Side-chain choices in a minibinder against the aspartate carbamoyltransferase regulatory chain

A protein surface that mixes greasy side chains, charged groups and exposed backbone poses a chemical problem: a binder has to cover the nonpolar parts while compensating any polar group it takes away from water. The site considered here presents that mixture across strands, helices and loops of the aspartate carbamoyltransferase regulatory chain from Serratia proteamaculans.

Target sequence: MTHDNKLQVEAIKCGTVIDHIPAQIGFKLLTLFKLTATDQRITIGLNLPSGELGRKDLIKIENTFLTEQQANQLAMYAPKATVNRIDNYEVVRKLTLSLPDHIDGVLTCPNSNCISRSEPVSSSFSVKSRDGDVHLKCRYCEKEFEHQVVLQAD

The starting minibinder, 83 residues long: GKQYAKVNIELIDPEKDLWLINIVIRDEKGNTYEFLIFVERDKKKAKLEPKPKPTLEIEGDSPEELLRKIKKALREYGLDVDL

This is the structural model for those sequences.
């Protein structure tokens, strides 16, 4: 706990803190990754001051931890975010995000004729990266899209 | 189901007219969600002047209605939030 009497988000004893989320993205992450599918307390900081980003969003989830794969899926939206594991009010692990090899159940296939749009199956994409270009290939219809197109298809 | 929100508004920096908005929502299952939002007030859009540390209690019949009511109430003070 710092001595600064403003602009502080209350610490948690145990759980996960997703920090350095670009402003305006945090609420979207909460819903897309189903982080509210828990009975634990969730705190969402929006438009918080940040020395390096100017403004940032932040998510705190008590008594809940992300797998490395879940954390890496955040890189699609917030590549510079940090995922911190908290125990006894201290950061005990900090995960560096990297693009996953695949992403399931989060994105919607832009192809309106894809069976993942009409049938009760989870979306699934393989992630391909070449020199900073990211493309997603749908497992069902096998079409490839630039990742920006898939992120906006919702 | 009934959704309940308690909204607290606090002036943080009077020179920038920067406010902290704390929203605590309790859904019908008893789960608690807390939002902490920093907003520079738009005095041109404000219809109300907040007193120090105003607290609003808001109720809605759905999450969408609750958020709409919260945004409307804050907008009366010149506080636009992106929820």
């Amino acid at each position: 706990m710092t001595h600064d009497n403003k602009l502080q988000v209350e610490a948690i004893k145990c759980g996960t803190v997703i920090d350095h989320i670009p402003a305006q993205i945090g609420f979207k992450l909460l819903t897309l990754f189903k982080l509210t599918a828990t009975d634990q307390r969730i705190t969402i900081g929006l438009n918080l001051p940040s020395g390096e980003l100017g403004r940032k969003d932040l998510i705190k989830i008590e008594n809940t931890f992300l797998t490395e794969q879940q954390a890496n899926q955040l890189a699609m939206y917030a590549p510079k975010a940090t995922v911190n594991r908290i125990d006894n009010y201290e950061v005990v692990r900090k995960l560096t995000l990297s693009l996953p090899d695949h992403i399931d159940g989060v994105l919607t296939c832009p192809n309106s004729n894809c069976i993942s749009r009409s049938e009760p199956v989870s979306s699934s994409f393989s992630v391909k990266s070449r020199d900073g270009d990211v493309h997603l290939k749908c497992r069902y219809c096998e079409k490839e899209f630039e990742h920006q197109v898939v992120l906006q298809a919702d | 189901g009934k959704q309940y929100a308690k909204v607290n508004i606090e002036l943080i920096d009077p020179e920038k007219d920067l406010w902290l908005i704390n929203i605590v929502i309790r859904d019908e299952k008893g789960n608690t969600y807390e939002f902490l939002i920093f907003v520079e007030r738009d005095k041109k859009k404000a219809k109300l002047e907040p007193k120090p540390k105003p607290t609003l209690e808001i109720e809605g019949d759905s999450p969408e209605e609750l958020l709409r009511k919260i945004k409307k109430a804050l907008r009366e003070y010149g506080l636009d939030v992106d929820l």

Every structure and every verdict on binding below is computed, and none has been measured. Each candidate is made from the template, meaning the best design so far, and is compared with it. The first template is the starting design, which cannot be placed on the target with confidence.

1. What does F38→W, in the binder's third strand, do to binding? Prediction: The candidate is expected to bind about as well as the template. Tryptophan offers a larger aromatic surface than phenylalanine, but neither design settles into a reliable position on the target, so there are no contacts to compare. The template keeps F38.

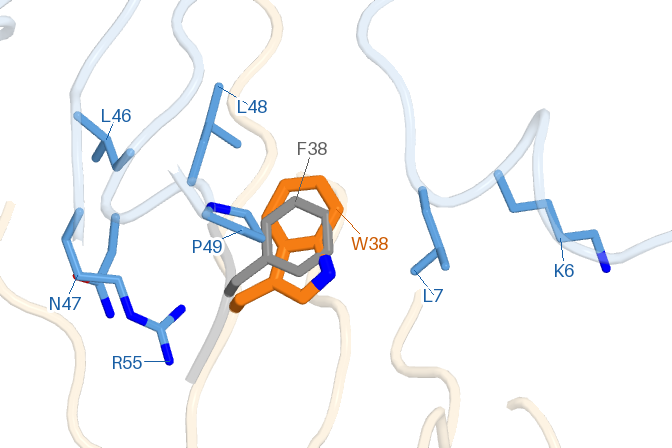
The F38→W mutation, with the old side chain in gray, the new one in orange and target residues, including L7, L46, N47 and L48, in blue. In every panel, a dashed line is a polar contact in that particular model; the discussion ignores those that don't recur across predictions.

2. How does F35→L, in the same strand, compare? Prediction: This candidate is predicted to bind worse, though with some doubt. Leucine keeps the position nonpolar while giving up the aromatic ring. The binder's placement is uncertain with either residue, which leaves the result unexplained, and F35 stays.

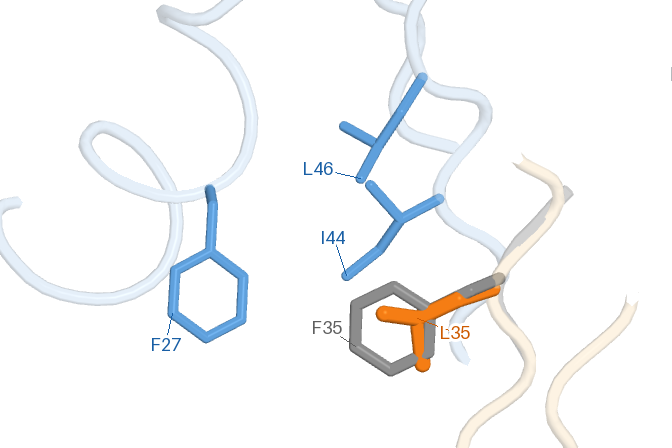
The F35→L mutation beside target F27, I44 and L46.

3. What follows from P63→L in the binder's first helix? Prediction: The design is predicted to bind better. It now takes a definite position on the target, although L63 itself makes no consistent contact there. Proline lacks the backbone NH used in helical hydrogen bonding, so leucine may help indirectly, by steadying the helix or its packing within the binder. L63 is carried forward.

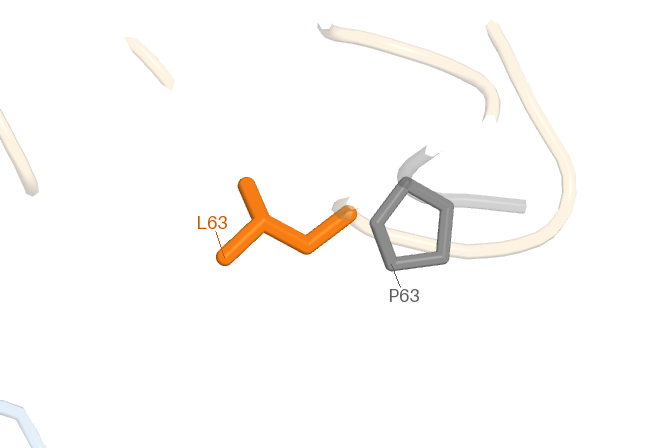
The P63→L mutation, with no target residue near enough to be drawn.

4. Does L83→I, in the loop that ends the binder, make a difference? Prediction: Slightly tighter binding is predicted. Either isomer only grazes target F27 and L46. The new contacts arise elsewhere: binder N31 rests against target D39, while binder T32 meets target R41 and forms a backbone hydrogen bond with target I42. The small gain may therefore reflect how the third strand is seated. I83 joins the template.

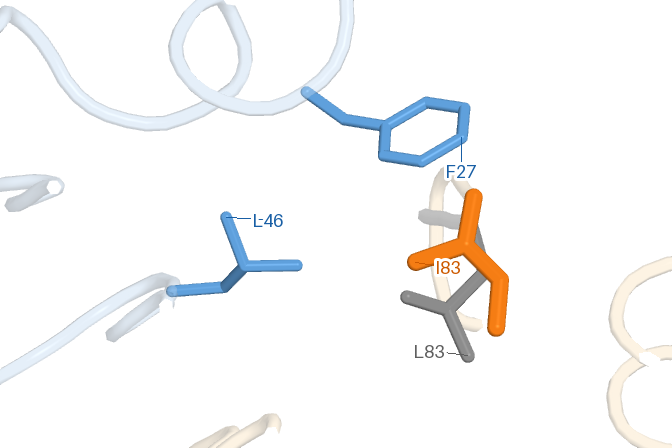
The L83→I mutation with target F27 and L46.

5. What happens with F35→V in the third strand? Prediction: Computed binding stays about the same. Phenylalanine lies against target F27 and I44, whereas the smaller valine touches I44 and L46. Binder I12 and D13 pick up contacts with target H3, while packing is lost between binder T32 and target R41 and between binder F38 and target N47. Gains and losses seem to cancel, and the template is unchanged.

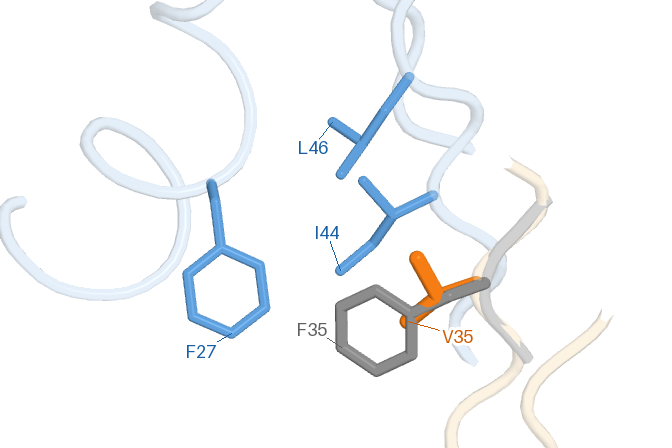
The F35→V mutation near target F27, I44 and L46.

6. How does F35→I fare at the same position? Prediction: It is predicted to bind about as tightly as the template. Like valine, isoleucine trades target F27 for L46 and keeps I44, with the same packing losses at binder T32 and F38. Binder E10 and I12 gain contact with target K6, and I12 also reaches target L7. Valine and isoleucine both suit strands, which may explain why they hold level where leucine probably does not, although leucine is judged on a different template. F35 remains.

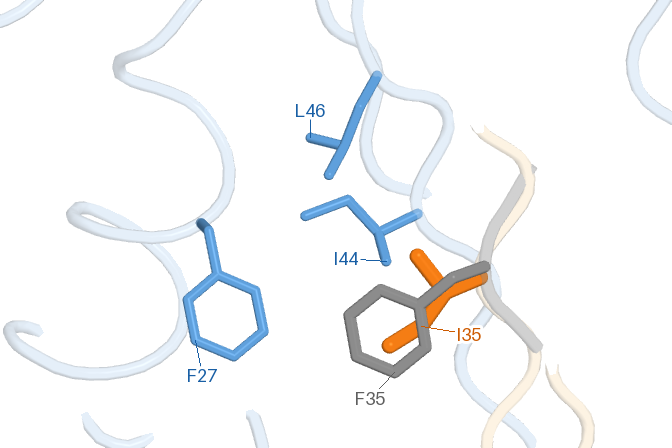
The F35→I mutation alongside target F27, I44 and L46.

7. What is the effect of L67→I in the first helix? Prediction: The candidate is predicted to bind far more weakly. L67 sits against the ring of target F27, and with isoleucine the binder no longer has a dependable placement. The two side chains are equal in size, but isoleucine branches next to the backbone. That shape may fit poorly against F27, disturb the helix, or both. The template retains L67.

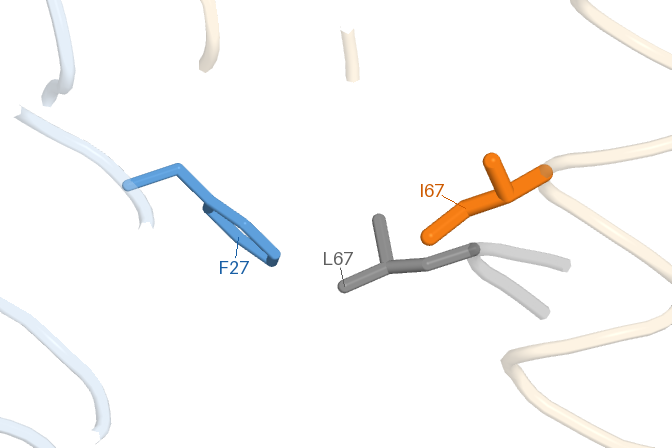
The L67→I mutation next to target F27.

8. How does the design respond to E34→S in the third strand? Prediction: It is predicted to bind worse. E34 forms a salt bridge with target R41, lies against T43 and pairs its backbone with I42 and I44. With serine, the arrangement of the complex becomes uncertain. Serine could in principle make the same backbone bonds, so the loss plausibly comes from glutamate's reach, perhaps together with its charge. E34 is kept.

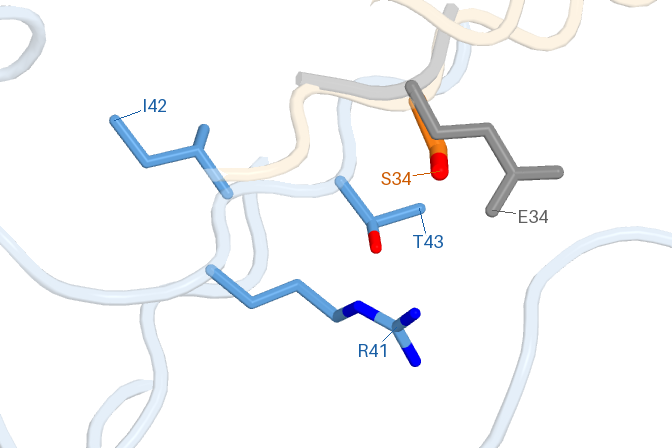
The E34→S mutation with target R41, I42 and T43.

9. What comes of adding a hydroxyl to the third strand through F38→Y? Prediction: Little change in binding is expected. F38 touches target L7, N47, L48 and P49. Tyrosine keeps the packing with L7 and L48 and the backbone bonds to L46 and N47, and it adds hydrogen bonds to the backbone of target K6 and L7. Binder E10 and I12 also gain contacts in that region, but binder Y33 and E34 lose packing farther along the site. The interface appears to shift without a net gain, so the mutation is left behind.

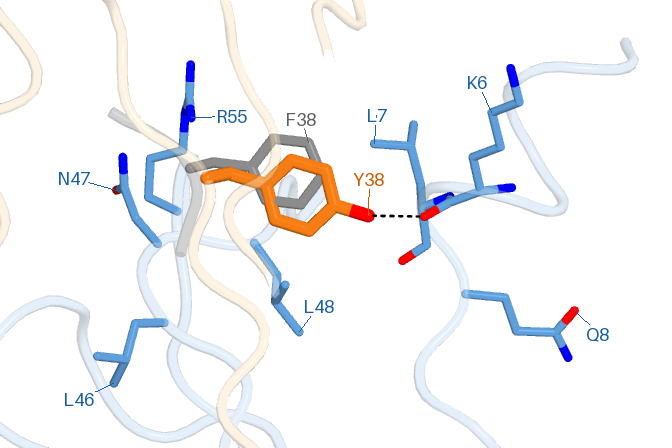
The F38→Y mutation among target residues including K6, L7, L46, N47 and L48.

10. Does a negative charge from T32→E, in the third strand, alter binding? Prediction: The candidate and the template are predicted to bind similarly. Glutamate turns threonine's packing against target R41 into a salt bridge and preserves the backbone bond to target I42. However, binder E34 loses its own bridge to that arginine, so one ion pair seems merely to replace another. Binder R26 also comes near the like-charged R41, and binder N31 and F38 lose touch with target D39 and L7, respectively. T32 stays.

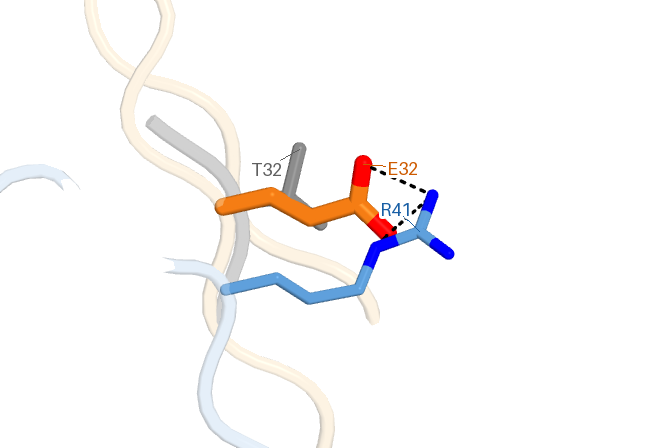
The T32→E mutation beside target R41.

11. What do N31→K and Y33→I do together in the third strand? Prediction: The pair is predicted to bind far more tightly. Where N31 touches only target D39, lysine lies along T38 and D39 and hydrogen-bonds to the backbone of T36 and T38. Its long, amine-tipped chain seems well matched to the carbonyls of this target loop. I33 keeps contact with target T36 but gives up tyrosine's hydrogen bond there and its contact with I42, perhaps in exchange for a steadier strand. Binder F35 also reaches target L30, while binder R26 approaches target R41, a possible repulsion. Neither mutation is tested alone, so the credit cannot be divided. Both enter the template.

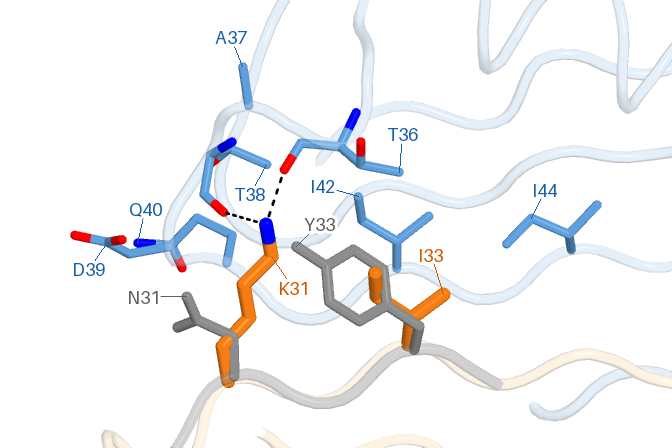
The N31→K and Y33→I mutations with target residues including T36, T38, D39 and I42.

12. How does I37→Y, farther along that strand, turn out? Prediction: Weaker binding is predicted. Isoleucine rests on target L46, and tyrosine reaches both L46 and N47. Binder E10 and L20 gain contacts with target M1 and K6, respectively, while binder L63 loses the contact it has by now made with target T36. These changes do not clearly explain the decline, though the bulky ring may tilt the binder. I37 is retained.

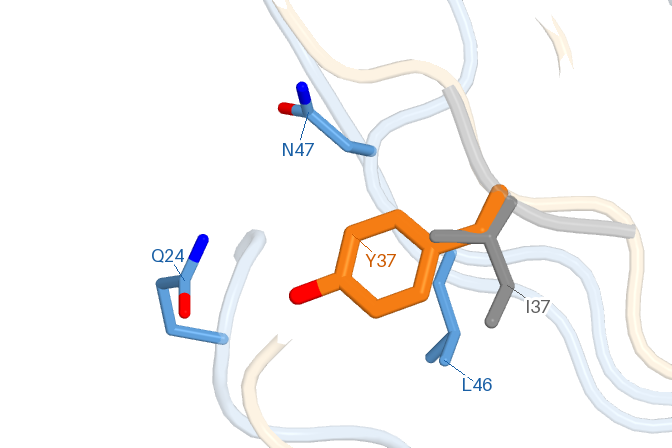
The I37→Y mutation near target Q24, L46 and N47.

13. What results from F38→P in the third strand? Prediction: This candidate is predicted to bind better. Proline keeps the packing against target L7, N47 and L48 and the backbone hydrogen bond to N47. It loses contact with target P49 and the backbone bond to L46, the latter consistent with its missing NH. Meanwhile binder L20, F35 and L36 gain contacts with target K6, L46 and L7, respectively. Since the larger tryptophan and tyrosine bring no gain on earlier templates, a compact, rigid ring may let its neighbours settle closer. P38 is carried forward.

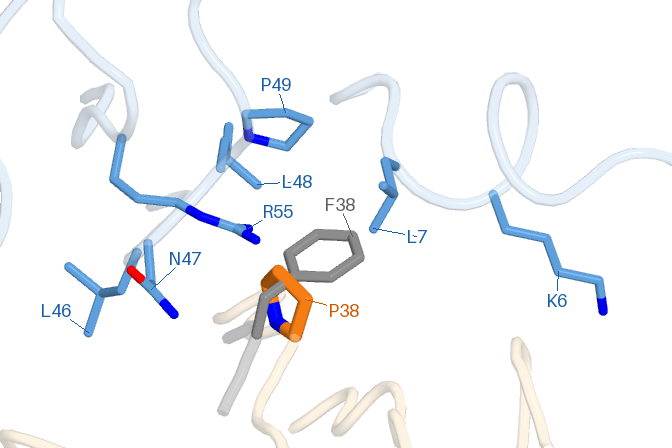
The F38→P mutation among target residues including L7, L46, N47, L48 and P49.

14. What is the joint effect of E10→Y in the first strand and E34→M in the third? Prediction: Modelled binding is essentially unchanged. E10 packs and forms a salt bridge with target K6, whereas tyrosine finds no lasting partner. Methionine loses the salt bridge to target R41 but keeps the T43 contact and the backbone pairing with I42 and I44. Binder D13 gains a hydrogen bond to target H3, and binder L20 leaves target K6. Set beside the serine result, this suggests that length matters more than charge at position 34, though the accompanying mutation clouds the comparison. Neither is adopted.

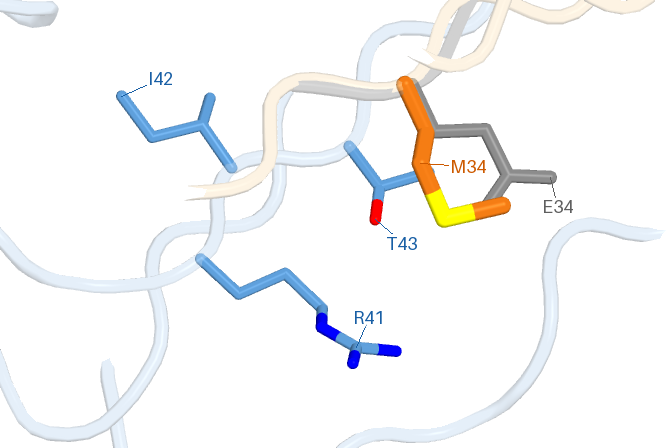
The E34→M mutation with target R41, I42 and T43.

15. Does D82→P, in the binder's terminal loop, affect binding? Prediction: The design is predicted to bind much as before. Aspartate only brushes target Q24, F27 and L46, while the nonpolar proline makes firmer contact with L46. Binder P38, however, loses its backbone hydrogen bond to target N47, which may offset that gain. The template keeps D82.

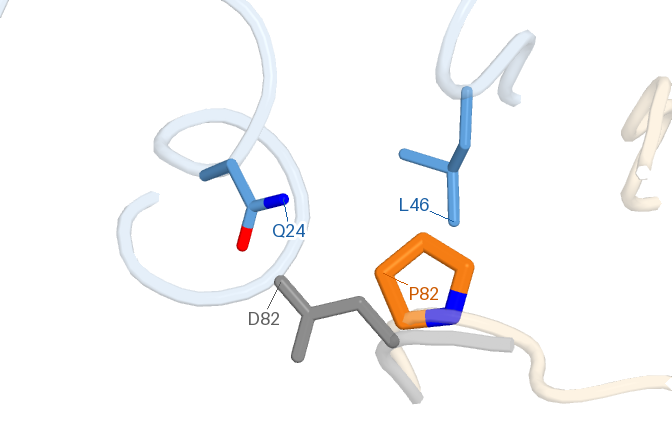
The D82→P mutation beside target Q24 and L46.

16. What does L18→E do in the second strand? Prediction: No appreciable change in binding is predicted. Leucine has no regular contact with the target, whereas glutamate forms a salt bridge with target R55, and binder L20 gains contact with target L7. The ion pair may do little more than repay the cost of drawing its charges out of water. L18 stays.

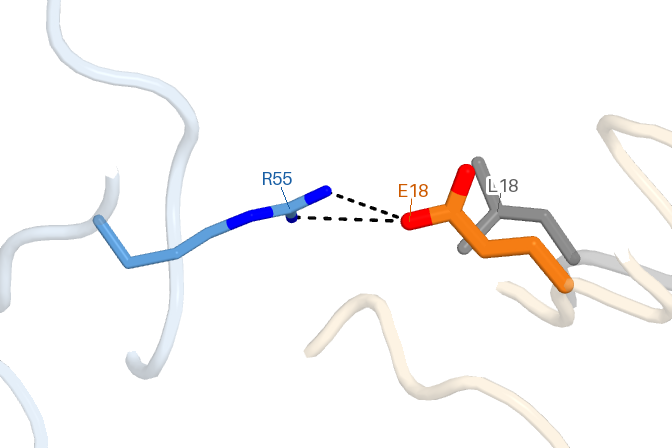
The L18→E mutation next to target R55.

The best design overall is candidate 13, which carries N31→K, Y33→I, F38→P, P63→L and L83→I and is predicted to bind far better than the starting design.

Its sequence: GKQYAKVNIELIDPEKDLWLINIVIRDEKGKTIEFLIPVERDKKKAKLEPKPKPTLEIEGDSLEELLRKIKKALREYGLDVDI

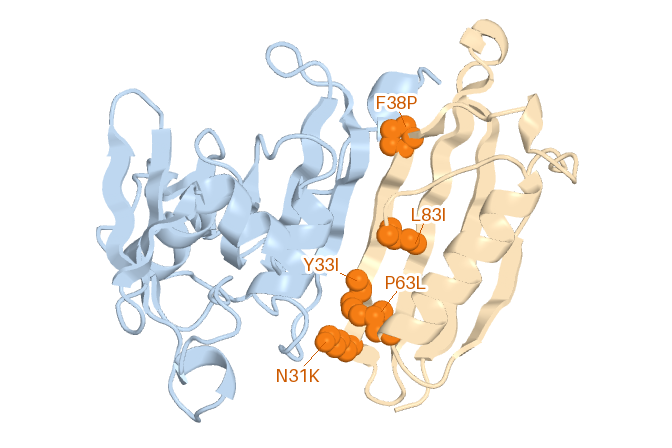
The whole final complex, with the target in pale blue, the binder in pale orange and the side chains that differ from the start as orange spheres.

Against this target, the predictions favor a binder strand that pairs with the target's own. Binder T32, E34 and L36 supply the backbone hydrogen bonds to target I42, I44 and L46. At one end of that strand, the favored combination is lysine at 31, reaching the backbone of target T36 and T38, with isoleucine at 33. At the other, compact proline at 38 is preferred to an aromatic ring beside target L7, N47 and L48. Between them, position 34 appears to need a side chain long enough to lie against target T43, position 35 accepts phenylalanine, valine or isoleucine over target I44, and isoleucine suits position 37 over target L46.

Outside that strand, the predictions favor leucine at binder position 67 against target F27, leucine over proline at 63 and, slightly, isoleucine at 83. Binder E10, I12 and L20 cover the target's H3, K6 and L7 region, although none is tested alone. The mutations to avoid are isoleucine at 67 above all, serine at 34, tyrosine at 37 and probably leucine at 35. New salt bridges to target R41 or R55 bring no predicted gain, which suggests that this site rewards side-chain shape and backbone fit more than added charge pairs.